Target, the bacterial small ribosomal subunit protein uS8: MSLQDPIADMLTRIRNGGRAEMSQVMIRSSKSCQGVAEVLKDEGYIEDYDVIDDGKQGLIRIKLRYTLAGDPVITELQRVSKPGCRIYRGADELPEVLGGLGVSIISTSKGIMSDKNCRKDNVGGEVICTVS

Starting design, an 87-residue minibinder: DDEPRPGETPEEREFRREIKRRLRPMHADQGKEFVERAESLEVRLAAAKGAGDEERAKRVERKAEINRELYRDFLEMAREAWDRASQ

Backbone model:
């Protein structure tokens, strides 16, 4: 069911986990989900993640991040590209979230990267999701 | 439970053992978090209802529902990984 779009499933679990004030959430692993987690970690949206490799699917454990006030650091997560409607953008066309205060996560030939790194490297790709 | 399988190499056996070794504490940790969260939310729900704060009560009920859904999903994922390591 949710395996038809593993990234959408991941984003839903992260969003729901934050709403329920969970310390961590578990995600079915994939290379794409691992790449998204890495960008979220690098951009400070999650505390950390680790991968439990079981030889097949695997699991990702996401440690959610909260402000000192107790609110989730991630306030918005939006799936952009979907299996039935892929969205591609060149380096100069990448969505800018909240005037640069948020990020877009892009699947490129160099791997999964933030829009900021995409512009630095002058690469475009598939717009996976936006985060703020 | 960790018995060798026919034709299994030592490397394959150790890989399965490692998966189980990681899953056991994770399963216990998630169970503790679920119970603690559920108990905390019950207290918060009672407080919201006692104060007549219907909006807060609805938000707390939603959090409890999410807690149950995420725990159920985790148990399914963990069982699948455990079954793979046991097959």
């Amino acid at each position: 069911m949710s395996l038809q779009d593993p990234i959408a499933d991941m984003l839903t679990r992260i969003r729901n986990g934050g709403r329920a004030e969970m310390s961590q959430v578990m995600i079915r692993s994939s290379k794409s989900c691992q790449g998204v987690a890495e960008v979220l970690k690098d951009e400070g949206y999650i505390e950390d993640y680790d991968v439990i490799d079981d030889g097949k699917q695997g699991l990702i454990r996401i440690k959610l991040r909260y402000t000192l006030a107790g609110d989730p650091v991630i306030t918005e997560l939006q799936r952009v590209s979907k299996p039935g409607c892929r969205i591609y953008r060149g380096a100069d066309e990448l969505p800018e979230v909240l005037g640069g205060l948020g990020v877009s996560i892009i699947s490129t030939s160099k791997g999964i990267m933030s829009d900021k790194n995409c512009r630095k490297d002058n690469v475009g790709g598939e717009v996976i999701c936006t985060v703020s | 439970d960790d018995e060798p399988r026919p034709g299994e190499t030592p490397e394959e056996r150790e890989f399965r053992r490692e998966i189980k070794r990681r899953l056991r504490p994770m399963h216990a940790d998630q169970g503790k978090e679920f119970v603690e969260r559920a108990e905390s939310l019950e207290v918060r729900l009672a407080a919201a209802k006692g104060a007549g704060d219907e909006e807060r009560a609805k938000r707390v009920e939603r959090k409890a529902e999410i807690n149950r859904e995420l725990y159920r999903d985790f148990l399914e994922m963990a069982r699948e990984a455990w079954d793979r390591a046991s097959q």

The site on the target comprised a helical stretch from Arg13 to Ala20, a loop from Glu21 to Ser23, a strand from Gln24 to Arg28, and neighbouring strands and a loop between Asp50 and Arg61. Helix 1 of the binder ran from target Asp54 past Ile52, Met26 and Gln24 to Glu21. Helix 2 returned from target Glu21 past Asn16, Arg13 and Arg28 to Lys56. All structures and effects on binding described here were computed, and experiments would be required to confirm them. Each variant was compared with the baseline, meaning the best design at that point.

The Q30F mutation in helix 1 raised predicted affinity. Binder Gln30 had rested against target Gln24 and formed a hydrogen bond with it. Phenylalanine gave up that bond but kept the contact and also reached target Met26, suggesting that nonpolar coverage of this strand was worth more than the polar interaction. Among other changes, binder Asp29 gained a salt bridge to target Arg61. This variant became the baseline.

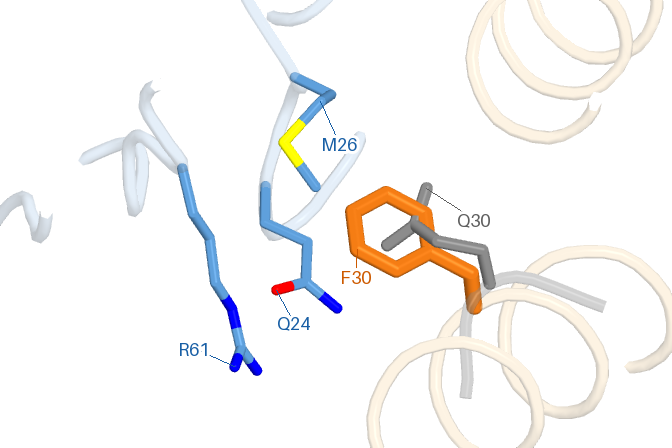
Binder mutation Q30F with target Gln24, Met26 and Arg61, showing the old side chain in gray, the new one in orange and target residues in blue. Here and below, any dashes link polar atoms that lie close in one sampled model; the description keeps to bonds found in a majority of the models.

With L41F, further along helix 1, predicted affinity was higher. Binder Leu41 had made no persistent contact with the target, whereas the larger ring lay against target Ala20 and Glu21, where the helix gives way to the loop. The added surface probably outweighed the polar interactions lost elsewhere, including the bridge from binder Asp29 to target Arg61. Phe41 was carried forward alongside Phe30.

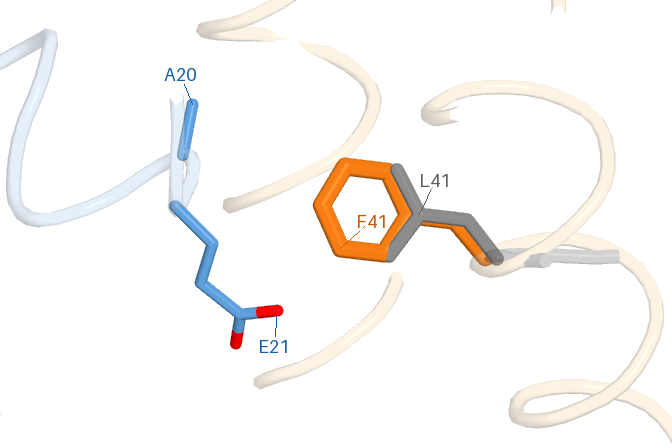
Binder mutation L41F with target Ala20 and Glu21.

A78L in helix 2 left predicted affinity essentially unchanged. Neither alanine nor leucine engaged the target consistently, so the extra nonpolar bulk found no partner there. Contacts appeared elsewhere, such as binder Ala81 against target Leu59, but brought no net benefit, and Ala78 was retained.

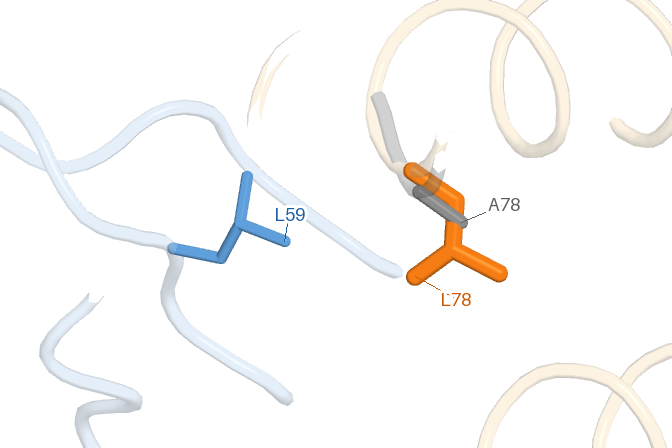
Binder mutation A78L with target Leu59.

Predicted affinity was lower for N67F, also in helix 2. Binder Asn67 had only grazed target Ala20 and Met22. Phenylalanine settled against Met22, but binder Arg37 lost its contact with that residue and binder Phe41 parted from target Ala20. The ring may have crowded a patch that its neighbours already covered. The mutation was discarded.

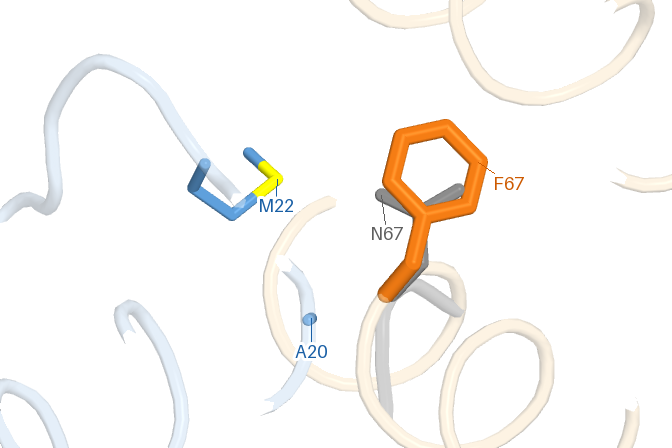
Binder mutation N67F with target Ala20 and Met22.

The helix 1 variant D29E had about the same predicted affinity as the baseline. Glutamate preserved the hydrogen bond that binder Asp29 made to target Gln24, and its longer side chain added a salt bridge to target Arg61. The cost of desolvating and ordering the charged groups may have cancelled their attraction. Asp29 stayed in place.

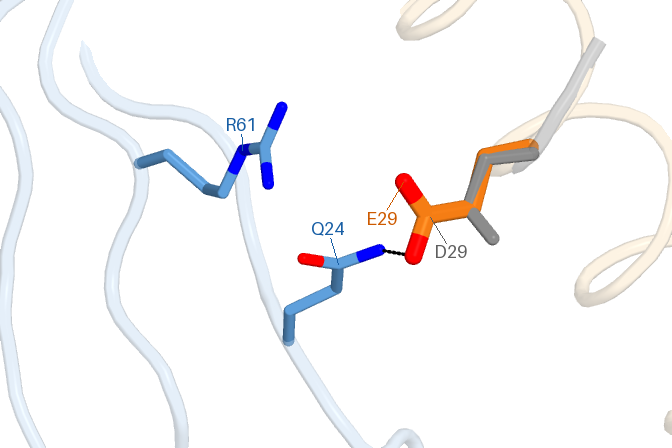
Binder mutation D29E with target Gln24 and Arg61.

R62E, a charge reversal in helix 2, made no appreciable difference to predicted affinity. Binder Arg62 had sat near the similarly positive target Arg19. Glutamate removed that pairing but made only marginal contact with Arg19, which suggested that the position was too peripheral for either charge to matter much. The baseline was kept.

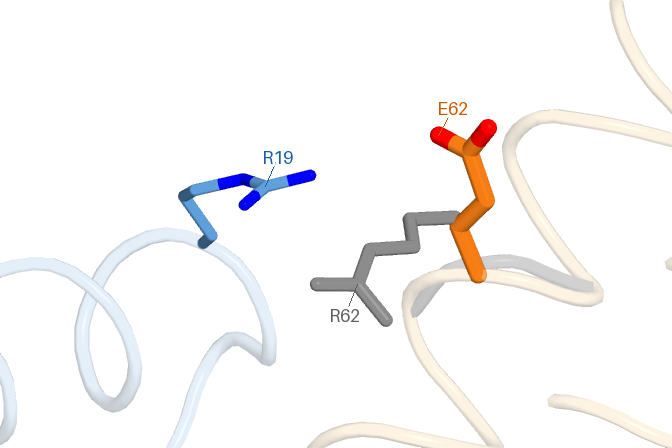
Binder mutation R62E with target Arg19.

E33F in helix 1 gave a much lower predicted affinity. Binder Glu33 had fitted against target Met22 and Ser23, forming hydrogen bonds to both the backbone and the side chain of the serine. Phenylalanine still touched both residues but could supply neither bond, and binder Arg37 and Phe41 lost contact with target Met22 and Ala20, respectively. This part of the loop appeared to need a polar partner, and the variant was set aside.

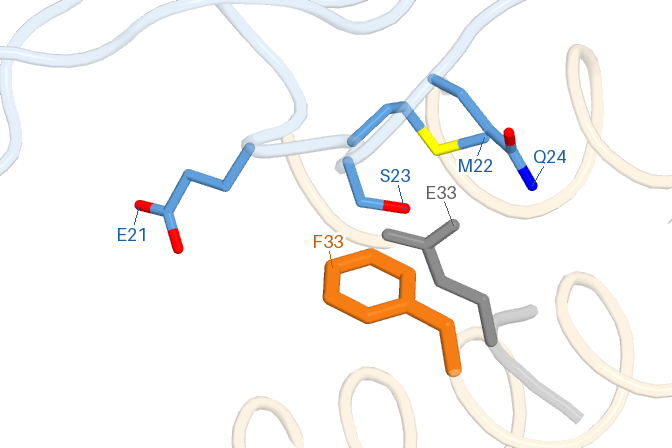
Binder mutation E33F with target Glu21, Met22, Ser23 and Gln24.

Predicted affinity held roughly level with R22E in helix 1. Binder Arg22 had formed a salt bridge with target Asp50 while lying close to the positive target Arg61, whereas glutamate had no lasting interaction with the target. Removing an attraction and a repulsion together plausibly left the balance where it was. The mutation was not adopted.

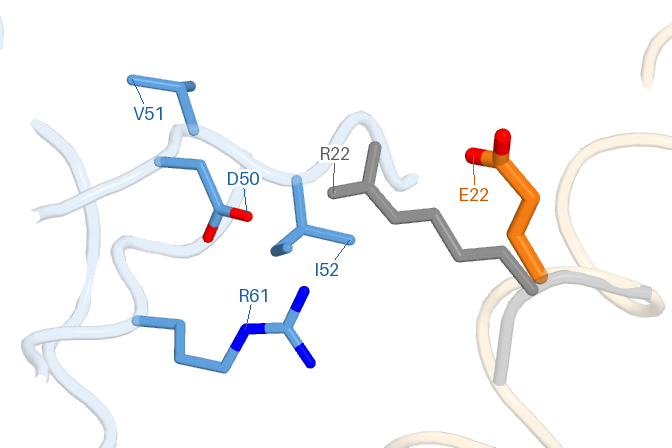
Binder mutation R22E with target Asp50, Val51, Ile52 and Arg61.

For K63E in helix 2, predicted affinity was far lower. Binder Lys63 had donated a hydrogen bond to the backbone of target Arg19 and formed a salt bridge with target Glu21. Glutamate could do neither and merely brushed target Arg19 and Ala20, while the bond from binder Asp29 to target Gln24 also disappeared. A backbone carbonyl beside an acidic side chain suits a positive donor, which probably explained the large penalty. Lys63 was retained.

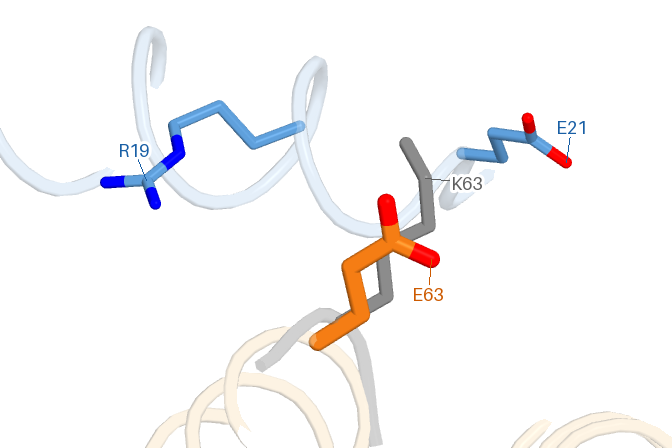
Binder mutation K63E with target Arg19 and Glu21.

F30M, a further substitution at binder position 30, resulted in higher predicted affinity. Methionine touched the same target residues that phenylalanine did in the baseline, namely Gln24, Val25, Met26 and Arg61, so its partners alone did not explain the gain. A flexible nonpolar chain may have allowed the helices to seat better. Consistent with this, binder Phe34 met target Met22, binder Ala81 met target Leu59, and binder Arg37 regained a hydrogen bond to the backbone of target Glu21. Losses included the bridge from binder Arg22 to target Asp50. The design with Met30 and Phe41 became the baseline.

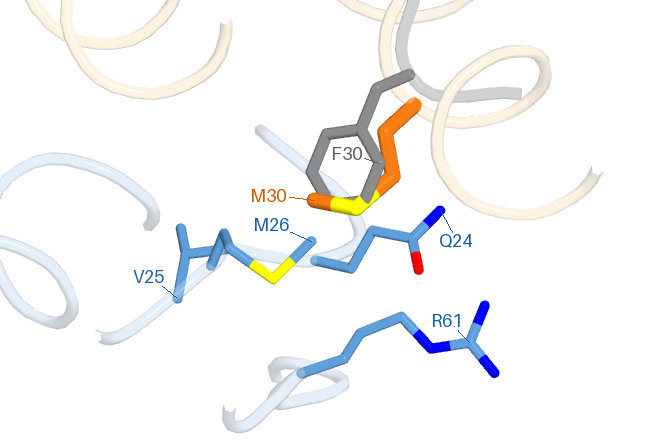
Binder mutation F30M with target Gln24, Val25, Met26 and Arg61.

The E76R mutation in helix 2 lowered predicted affinity. Both the old and the new side chain made only glancing contact with target Arg28, so no change in contacts accounted for the result. Placing a positive charge instead of a negative one near that arginine may have been unfavourable even at a distance. Glu76 was kept.

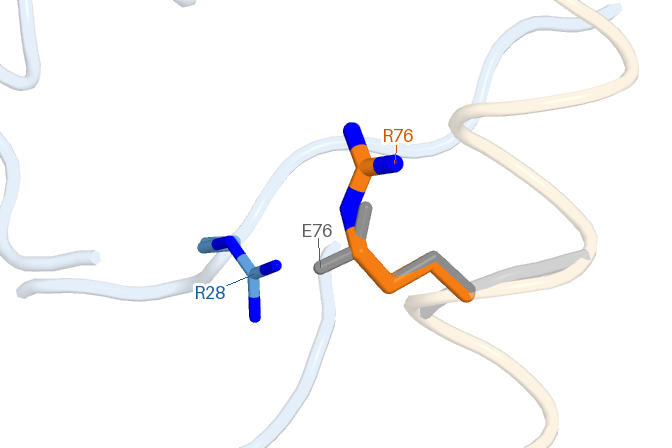
Binder mutation E76R with target Arg28.

K58R in helix 2 was approximately neutral for predicted affinity. Neither lysine nor arginine maintained contact with the target, and the charge was conserved, so the interface presumably experienced little change. The baseline stood.

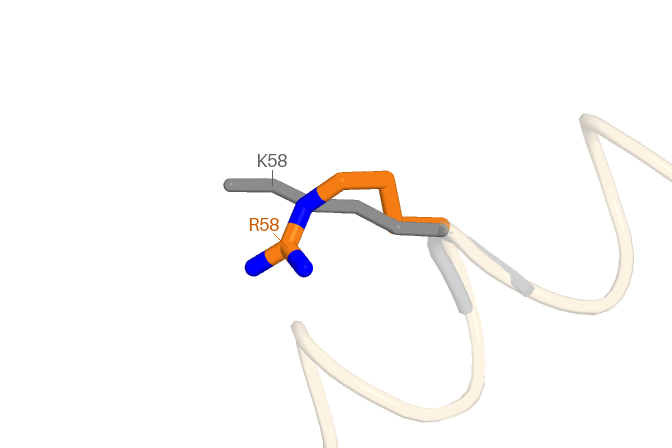
Binder mutation K58R, with no target residue near enough to be drawn.

With R37A in helix 1, predicted affinity fell below the baseline. Binder Arg37 had bonded to the backbone of target Glu21 and lain along target Met22. Alanine lost the hydrogen bond and scarcely reached Met22, and binder Phe41 lost contact with target Glu21. A methyl group seemed unable to replace a long chain ending in a donor, and the mutation was dropped.

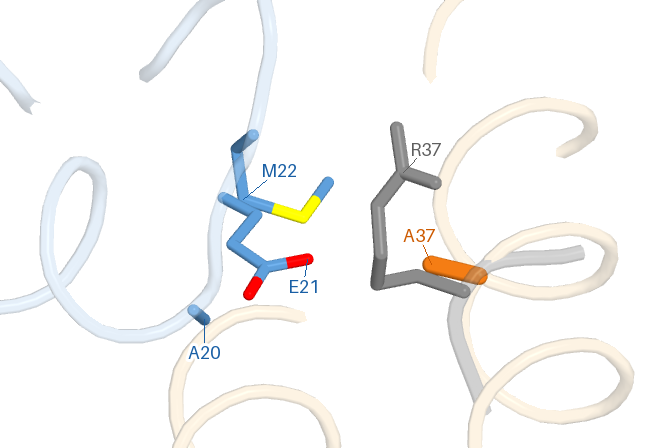
Binder mutation R37A with target Ala20, Glu21 and Met22.

F34V in helix 1 lowered predicted affinity sharply. The ring of binder Phe34 had leaned on target Met22, which the shorter valine hardly reached. Binder Met30 also withdrew from target Val25 and Arg61, and binder Lys63 fitted less closely against target Glu21. These wider losses suggested that the ring supported the surrounding interface, although the weak helix preference of valine could also have contributed. Phe34 remained.

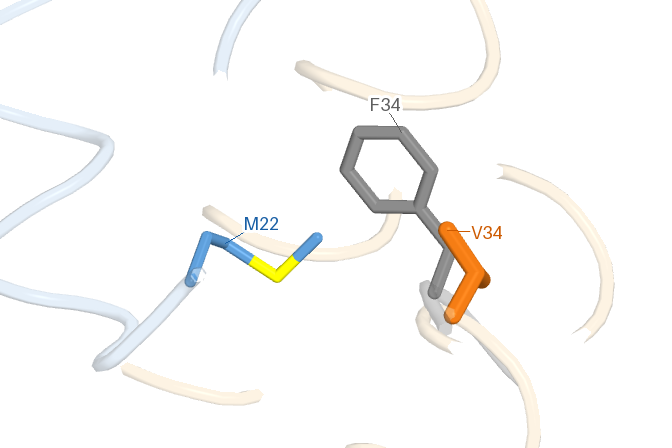
Binder mutation F34V with target Met22.

Predicted affinity was much lower with E33S in helix 1. The new serine still formed a hydrogen bond to the side chain of target Ser23, but lacked the glutamate's bond to its backbone and close fit against target Met22 and Ser23. Binder Met30 also lost contact with target Val25 and Met26. Both serine and phenylalanine at position 33 forfeited the backbone bond, implying a need for reach as well as polarity. Glu33 was retained.

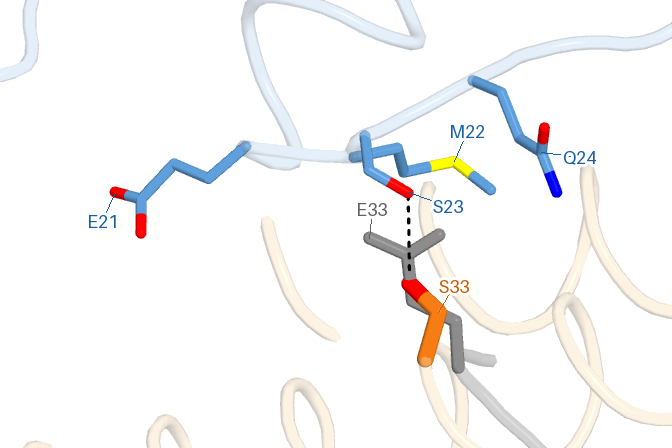
Binder mutation E33S with target Glu21, Met22, Ser23 and Gln24.

The R37K variant in helix 1 roughly matched the baseline in predicted affinity. Like arginine, lysine donated a hydrogen bond to the backbone of target Glu21 and lay against target Met22, and it added close contact with Glu21. Taken with the alanine result, this suggested that either long, positive side chain could fill the role. Arg37 was left in place.

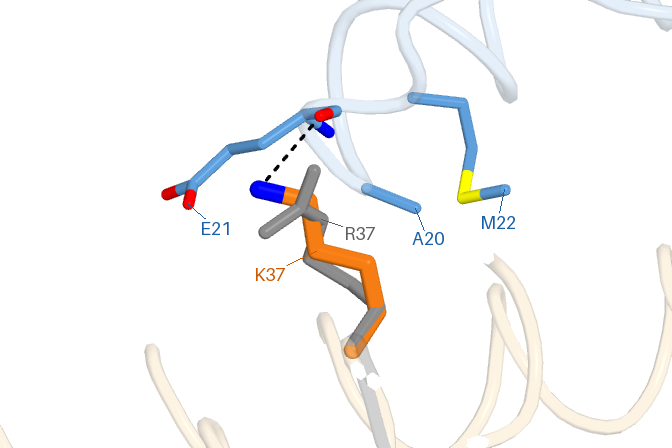
Binder mutation R37K with target Ala20, Glu21 and Met22.

The best design overall carried Q30M and L41F relative to the start, with Met30 reached by way of phenylalanine. Its predicted affinity was far higher than that of the starting design, and its interface was modelled with confidence.

Final design: DDEPRPGETPEEREFRREIKRRLRPMHADMGKEFVERAESFEVRLAAAKGAGDEERAKRVERKAEINRELYRDFLEMAREAWDRASQ

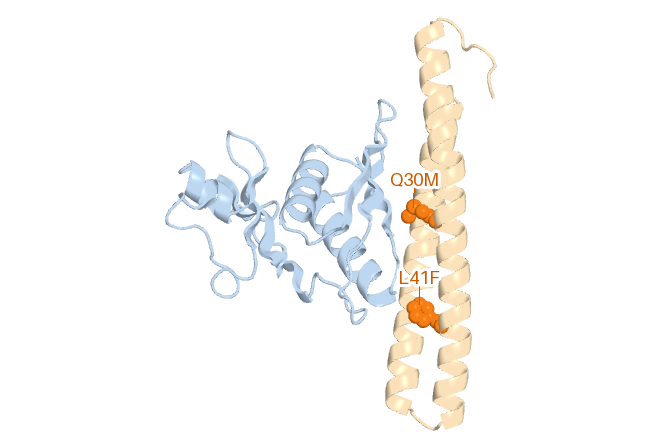
The whole final complex, with the target in pale blue, the binder in pale orange and the side chains that differ from the start as orange spheres.

Taken together, the predictions favoured a binder that combined nonpolar coverage with hydrogen bonds to the target backbone between Arg19 and Ser23. On the binder, the polar roles were best filled by glutamate at position 33 for target Ser23, lysine at 63 for the target Arg19 backbone and Glu21 side chain, and arginine or lysine at 37 for the target Glu21 backbone. The preferred nonpolar residues were methionine at 30, ahead of phenylalanine and then glutamine, over the target strand from Gln24 to Met26, phenylalanine at 34 against target Met22, and phenylalanine at 41 over target Ala20 and Glu21.

The substitutions tried at binder positions 22, 29, 58, 62 and 78 offered no clear predicted gain, even when they added a salt bridge or removed a like-charge pairing. The predictions argued against small side chains at 33, 34 and 37, phenylalanine at 33 or 67, and reversal of the charge at 63 or 76.